User: The target is SarZ, an HTH-type transcriptional regulator from Bacillota, and the binder is a nanobody.

Target: MEKHSIGRYIASIYRYQSILINKQFEQYGIGCGQHTILINIALNPGINQKDLSERVKIDRANTHRAIKKLEALGYIHTDRDEDDKQIIRSCLTEKGEKLMPSIKSGLHDITEIMIKNFEDPEREEITNLLQKIEENVQKYVKSLRDDS

Starting design: QVQLQESGGGTVQPGGSLKLSCSAAPEIDFILYSVGWFRQAPGQEREFVAGIRGVLGVTYYADSVKGRFTISRDNAMNAVYLQMNSVKAEDTAVYYCAAGEYGYDYNSFKSYDYWGQGTQVTVSS

Folding the sequences together gives this model.
Amino acid sequence: MEKHSIGRYIASIYRYQSILINKQFEQYGIGCGQHTILINIALNPGINQKDLSERVKIDRANTHRAIKKLEALGYIHTDRDEDDKQIIRSCLTEKGEKLMPSIKSGLHDITEIMIKNFEDPEREEITNLLQKIEENVQKYVKSLRDDS
Amino acid sequence: QVQLQESGGGTVQPGGSLKLSCSAAPEIDFILYSVGWFRQAPGQEREFVAGIRGVLGVTYYADSVKGRFTISRDNAMNAVYLQMNSVKAEDTAVYYCAAGEYGYDYNSFKSYDYWGQGTQVTVSS
């Protein structure tokens, strides 16, 4: 078996997960470019585009494009903020709310594909290890910004 | 109104094998549904056995049947199967095929809107 770095595995897994996400949600007109945005709007009703972009770790241009696509599909609506008309806030529509159970089930099923042969202790441990990796990288990236 | 139909039930010896089939009326496209097998022994509640769901066809099993039963789906035939291997006396039950909306819990019988009439499986020596 050829030995690979953690970084190569993460990149490969992300690519394959994206293929599964695209296939799973294509019937809804969305893919990996939109599902995370939709989920985060569901979790944070009225979120503005800047905060959404920061939360999902996607640049503002791509966040904006995803928001426009989701609005055109009827899953979200946007409104200007009452106090600052330059701020645009996003909420789910009724159609978007009705879609969320299917999104949740789809992500659960994709997770099951990835960990199908794991025993219960392995399922818990992999989650903990991935969280530690994420925390280390996020902290380091934040420290780079502080060097401005 | 018959929208799902099971077949393949019967009597089998312990350790033997049986294959159950479920077909659906044309308006029910299994690839878009959660499809499950449930079973009910006399005096017992209906319990989840195995499920297959969604476009990706991800499968789920009750602990009591893992490694012995295999659920599969034939998209062209719009059919779902339950291959029962290494059967035990405790597998004796009426087996039901069910279909429900994808967004609901796969292992709860309350998540399923369409049910077959059931097919008897009897494990006896």

How does it sit?

Expert: All structures and binding outcomes here are computed, not measured. Numbering runs sequentially along each chain, without an antibody scheme.

The binder lies against target helices. In its CDR2, V55 touches the target's K23, L56 meets K23, Q24, I110 and I113, and V58 meets D109 and I113. The binder's R53 forms a salt bridge with target D109, which also hydrogen-bonds to Y60 and to CDR3's Y102.

User: The first round is Y102R. The binder's tyrosine lies against target Q24, S102, S105, G106 and D109, with several hydrogen bonds. Would the swap improve predicted binding?

Expert: No, it is a large predicted setback. No reliable pose emerges. A flexible, charged arginine probably cannot replace the ring's flat packing surface.

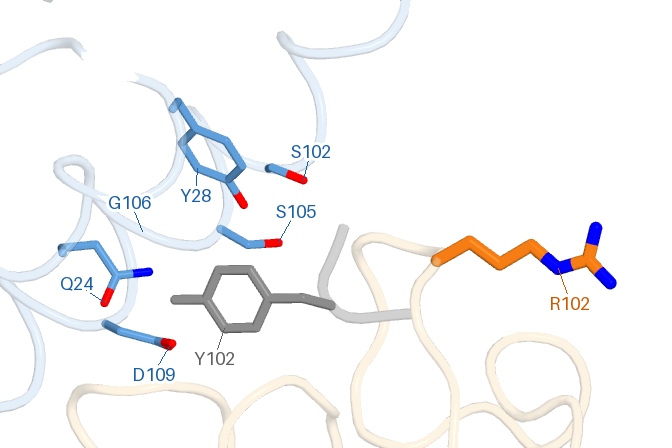
Y102R overlaid on the earlier pose near Q24, S105 and D109, with the old side chain gray, the new orange and target residues blue. Each close-up shows one of several predicted models, with close polar atoms joined by dashes; the description keeps to bonds found in a majority of the models.

User: Take Y102F+Y104I+Y106H. Besides that tyrosine, binder Y104 grazes target S105, and Y106 grazes H108. Would this hurt the modelled grip?

Expert: No, it is predicted to improve it, and becomes the reference. F102 keeps most of the ring's packing without the hydrogen bonds, I104 still grazes S105, and H106 has no lasting contact. Binder R53 gains packing and a hydrogen bond to S105's backbone. The tyrosine hydroxyl at 102 seems dispensable, though no single edit can take the credit.

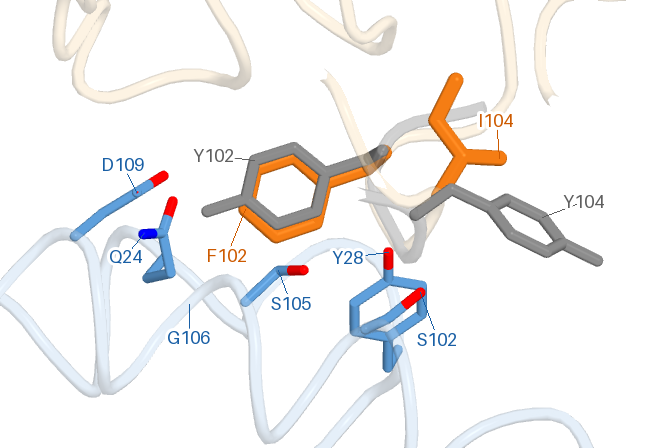
Y102F and Y104I near target Q24, S102, S105 and D109.

User: F102L replaces the ring lying on target Q24, S102, S105 and G106. Is it a poorer predicted binder than the reference?

Expert: Yes, a poorer one in the model. Leucine makes only a backbone hydrogen bond to S105, and binder R53 loses its S105 contacts and its packing on D109. Greasiness alone appears insufficient without the ring's shape.

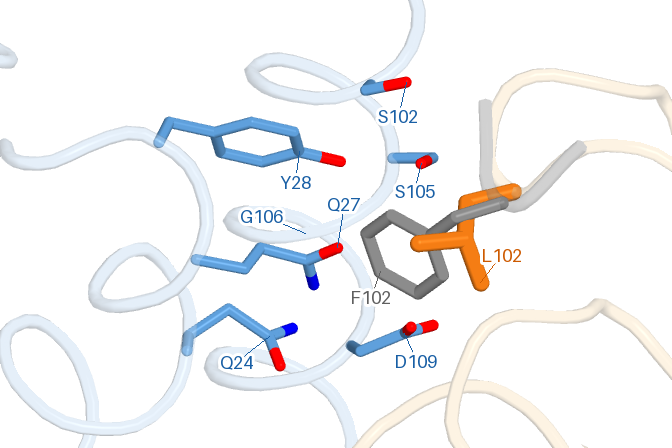
F102L near target Q24, S102, S105 and G106.

User: Binder V55 touches target K23, Y60 contacts H108, D109 and E112, and G103 skims P101, S102 and S105. What's the verdict on V55L+Y60F+G103S?

Expert: Unfavourable, with far weaker predicted binding. The complex has no dependable pose. Losing the hydroxyl through which Y60 can bond to D109 may matter, but the three edits cannot be separated.

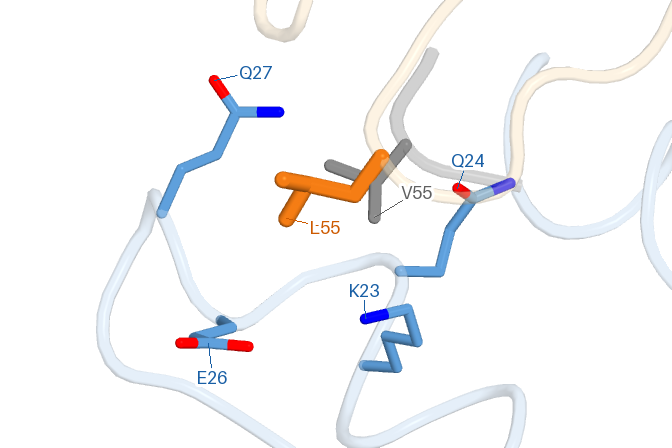
V55L near target K23, Q24 and Q27.

User: L56P changes the leucine nestled among target L20, K23, Q24 and I113. Is it predicted to be stronger or weaker?

Expert: Much weaker, by prediction, and its placement is uncertain. Proline probably cannot reach as far into this largely hydrophobic patch, and may distort the loop.

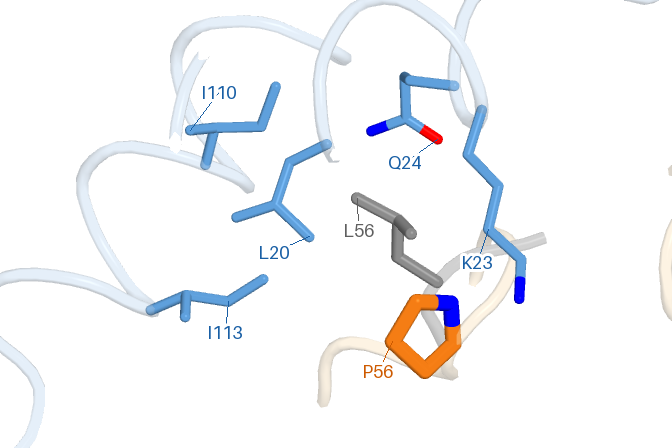
L56P overlaid on the earlier pose near target L20, K23, Q24 and I113.

User: Binder R53 pairs with target D109 and bonds to S105's backbone. Would R53K improve our predicted hit?

Expert: No, the model shows a setback. Lysine keeps the salt bridge and hydrogen-bonds to S105, but loses the backbone bond and packing there. Arginine's broad tip probably spans both residues better.

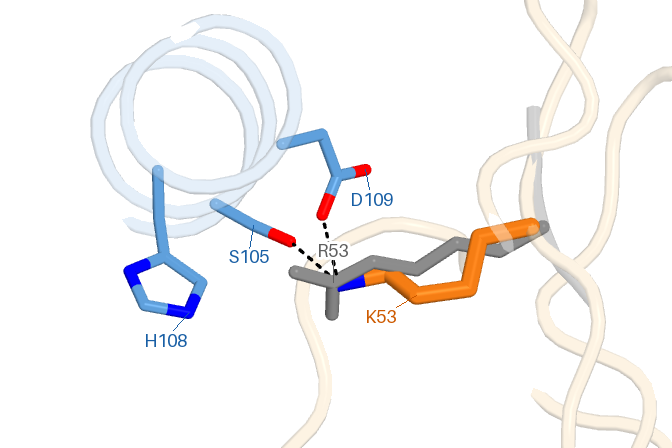
R53K near target S105, H108 and D109.

User: L32K alters a CDR1 residue that only brushes target Q27. Would it hurt the computed grip?

Expert: No, it is expected to improve it, so K32 joins the reference. Lysine also just brushes Q27, and the contacts do not explain the gain.

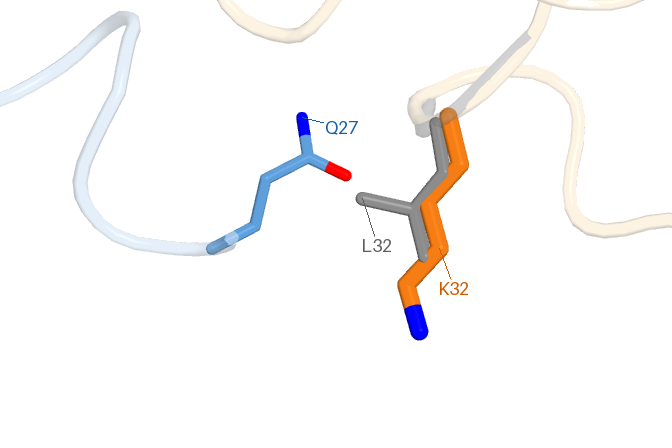
L32K beside target Q27.

User: Binder G103 makes a backbone hydrogen bond to target S105. Is G103Y a poorer predicted binder?

Expert: Yes, it is modelled as poorer. Tyrosine keeps that bond and adds packing on target P101, but binder R53 loses its S105 contacts. The bulk may shift the loops, costing more than it adds.

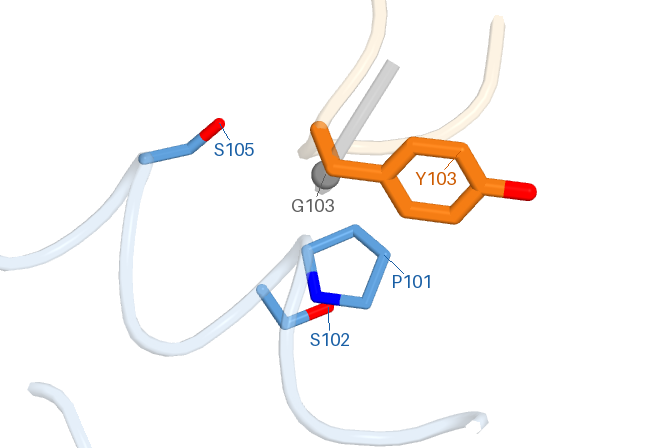
G103Y near target P101, S102 and S105.

User: What's the verdict on V55I+L56I+G103V? These binder positions touch target K23, the L20 and I113 patch, and S105, respectively.

Expert: Unfavourable: predicted binding falls sharply, with no trustworthy pose. All three new side chains branch close to the backbone and might strain the loops, but none can be singled out.

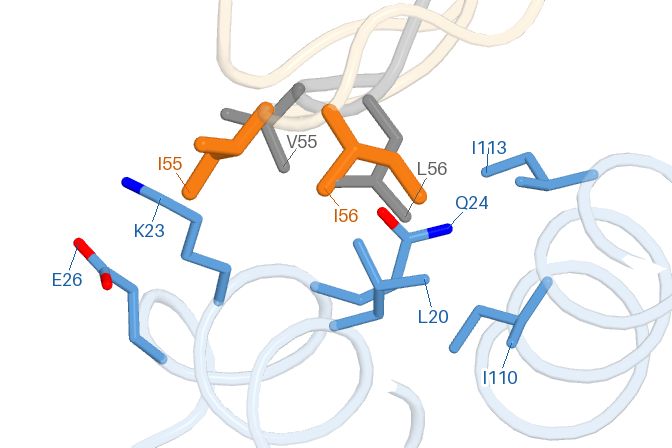
L56I and V55I near target L20, K23, Q24 and I113.

User: R53S+V58L+F102N changes the salt-bridging arginine, the valine on target D109 and I113, and the ring on Q24 and G106. Stronger or weaker in the prediction?

Expert: Far weaker in the prediction, without a settled pose. Removing both the charge and the ring is a plausible cause, while V58L's own effect is unknown.

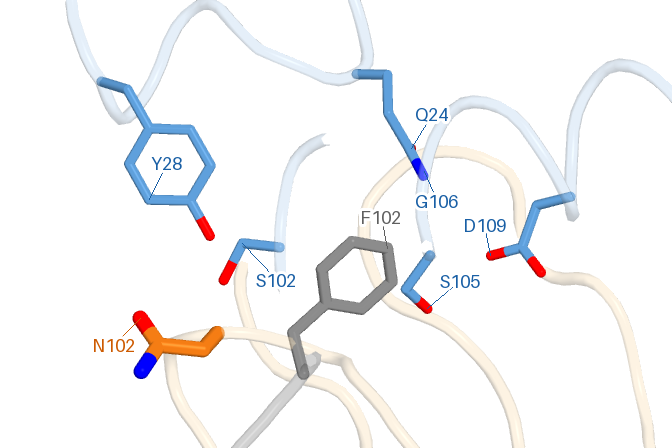
F102N near target Q24, S102, S105 and G106.

User: R53T+F102W+G103E replaces three binder residues that all contact target S105. Would it improve on the reference in the model?

Expert: No, it is a large computed setback, and no convincing pose results. Threonine cannot form the salt bridge, tryptophan may be oversized, and glutamate adds negative charge near an acidic surface. Any could contribute.

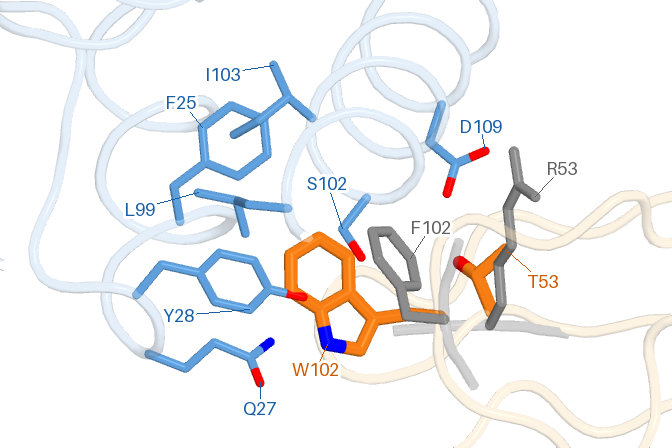
F102W and R53T overlaid on the earlier pose near target Y28, S102 and D109.

User: R53K+L56I+F102M alters the residues on target D109, the L20 patch and G106. Would it hurt the predicted grip?

Expert: Yes, predicted binding weakens greatly. K53 keeps the salt bridge, but I56 misses L20 and M102 makes only a backbone bond to S105. Binder Y60 also loses its packing on H108, and G103 its bond to S105. Individually conservative edits seem to add up to a loose fit.

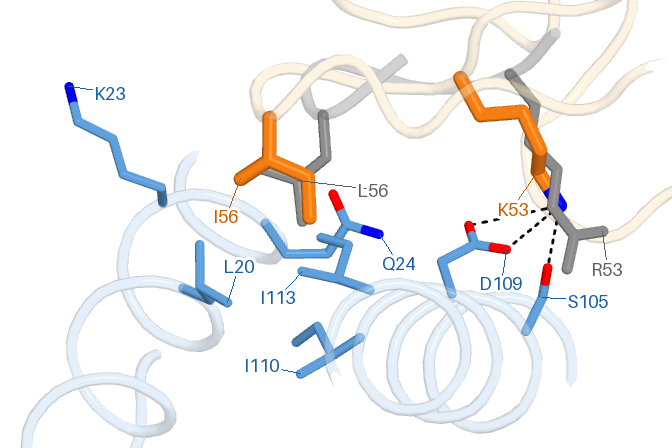
L56I and R53K near target L20, I113, S105 and D109.

User: Y60G removes the ring that lies on target H108, D109 and E112 and bonds to D109. Is this a poorer predicted binder?

Expert: Yes, far poorer in the model. Glycine holds no lasting contact, and binder R53 loses S105. The tyrosine probably both covers this helix and steadies the neighbouring contacts.

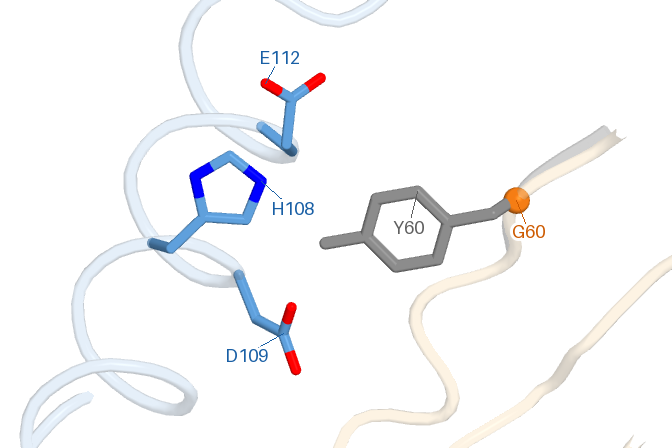
Y60G near target H108, D109 and E112.

User: What's the verdict on V55P, where the binder's valine touches target K23?

Expert: Neutral. Predicted binding is about unchanged, so the reference stays. Proline touches K23 and Q24, and binder L56 gains a backbone hydrogen bond to Q24, while F102 loses packing on S105. These may cancel out.

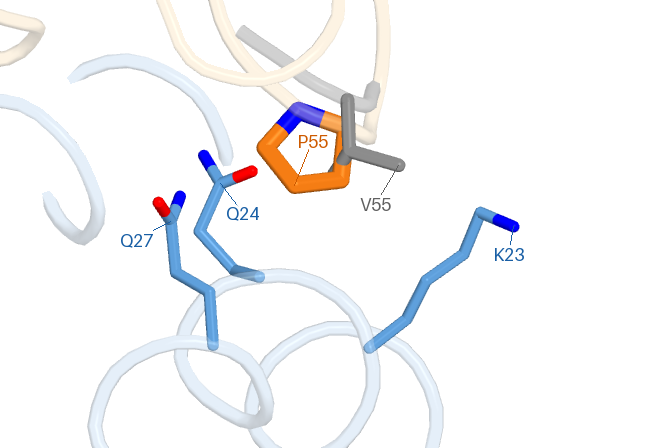
V55P near target K23, Q24 and Q27.

User: Consider V55P+E101D+H106Y. V55 touches target K23, while binder E101 and H106 have no steady partners. Stronger or weaker by prediction?

Expert: A stronger predicted binder, and the new reference. P55 rests on Q24, D101 grazes S102, and the restored Y106 has no steady partner. Binder L56 bonds to Q24 through its backbone, R53 adds a bond to S105, and F102 reaches Y28, although G103 loses its S105 bond. Since V55P alone is neutral, the gain probably needs one or both CDR3 edits, perhaps together with the proline.

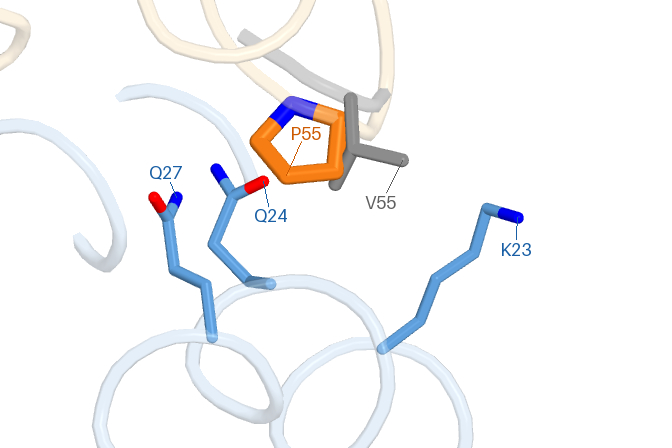
V55P beside target K23, Q24 and Q27.

User: Binder P55 rests on target Q24, L56 contacts L20, K23, Q24, I110 and I113, and G103 skims P101, S102 and S105. Would P55S+L56V+G103S improve our predicted hit?

Expert: No, it is a large predicted setback. S55 touches K23, and S103 meets P101 and bonds to S105 through its backbone. However, V56 loses L20, I110 and I113, while binder R53 loses packing and a bond at S105, and Y60 a bond to H108. The shorter side chain at 56 is a likely contributor, though not isolated.

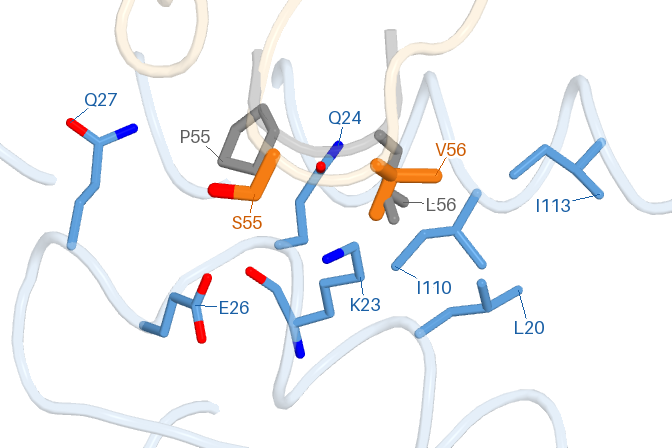
L56V and P55S near target L20, K23, Q24, I110 and I113.

User: Which design comes out best overall?

Expert: The reference from round fifteen, which carries L32K+V55P+E101D+Y102F+Y104I. It is predicted to bind far better than the start, with a confidently modelled interface.

Final design: QVQLQESGGGTVQPGGSLKLSCSAAPEIDFIKYSVGWFRQAPGQEREFVAGIRGPLGVTYYADSVKGRFTISRDNAMNAVYLQMNSVKAEDTAVYYCAAGDFGIDYNSFKSYDYWGQGTQVTVSS

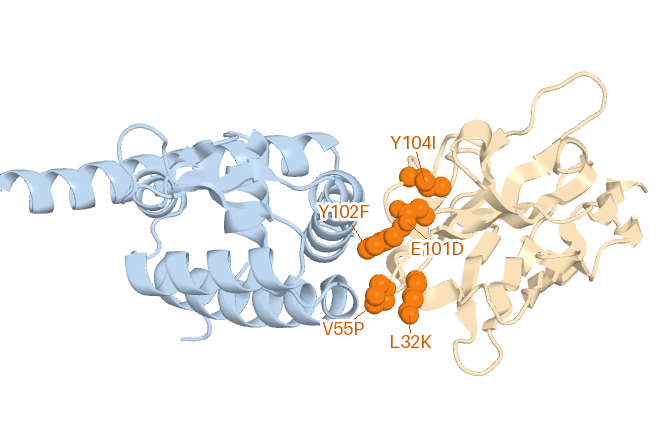
The final complex, with the target pale blue, the binder pale orange and side chains that differ from the start as orange spheres.

User: What does this target want from a binder?

Expert: The predictions favor arginine at binder position 53, bridging target D109 and S105, and tyrosine at 60, covering H108, D109 and E112. They favor leucine at 56 to reach L20, I110 and I113, with V58 alongside on D109 and I113. At 102 they favor a six-membered aromatic ring against Q24 and G106, phenylalanine in the best design, followed by glycine at 103.

At the edges, lysine at 32 helps in the model for unclear reasons, and 55 accepts valine or proline. The predictions argue against replacing R53, even with lysine, shortening 56, stripping the ring from 60 or 102, or adding bulk at 103.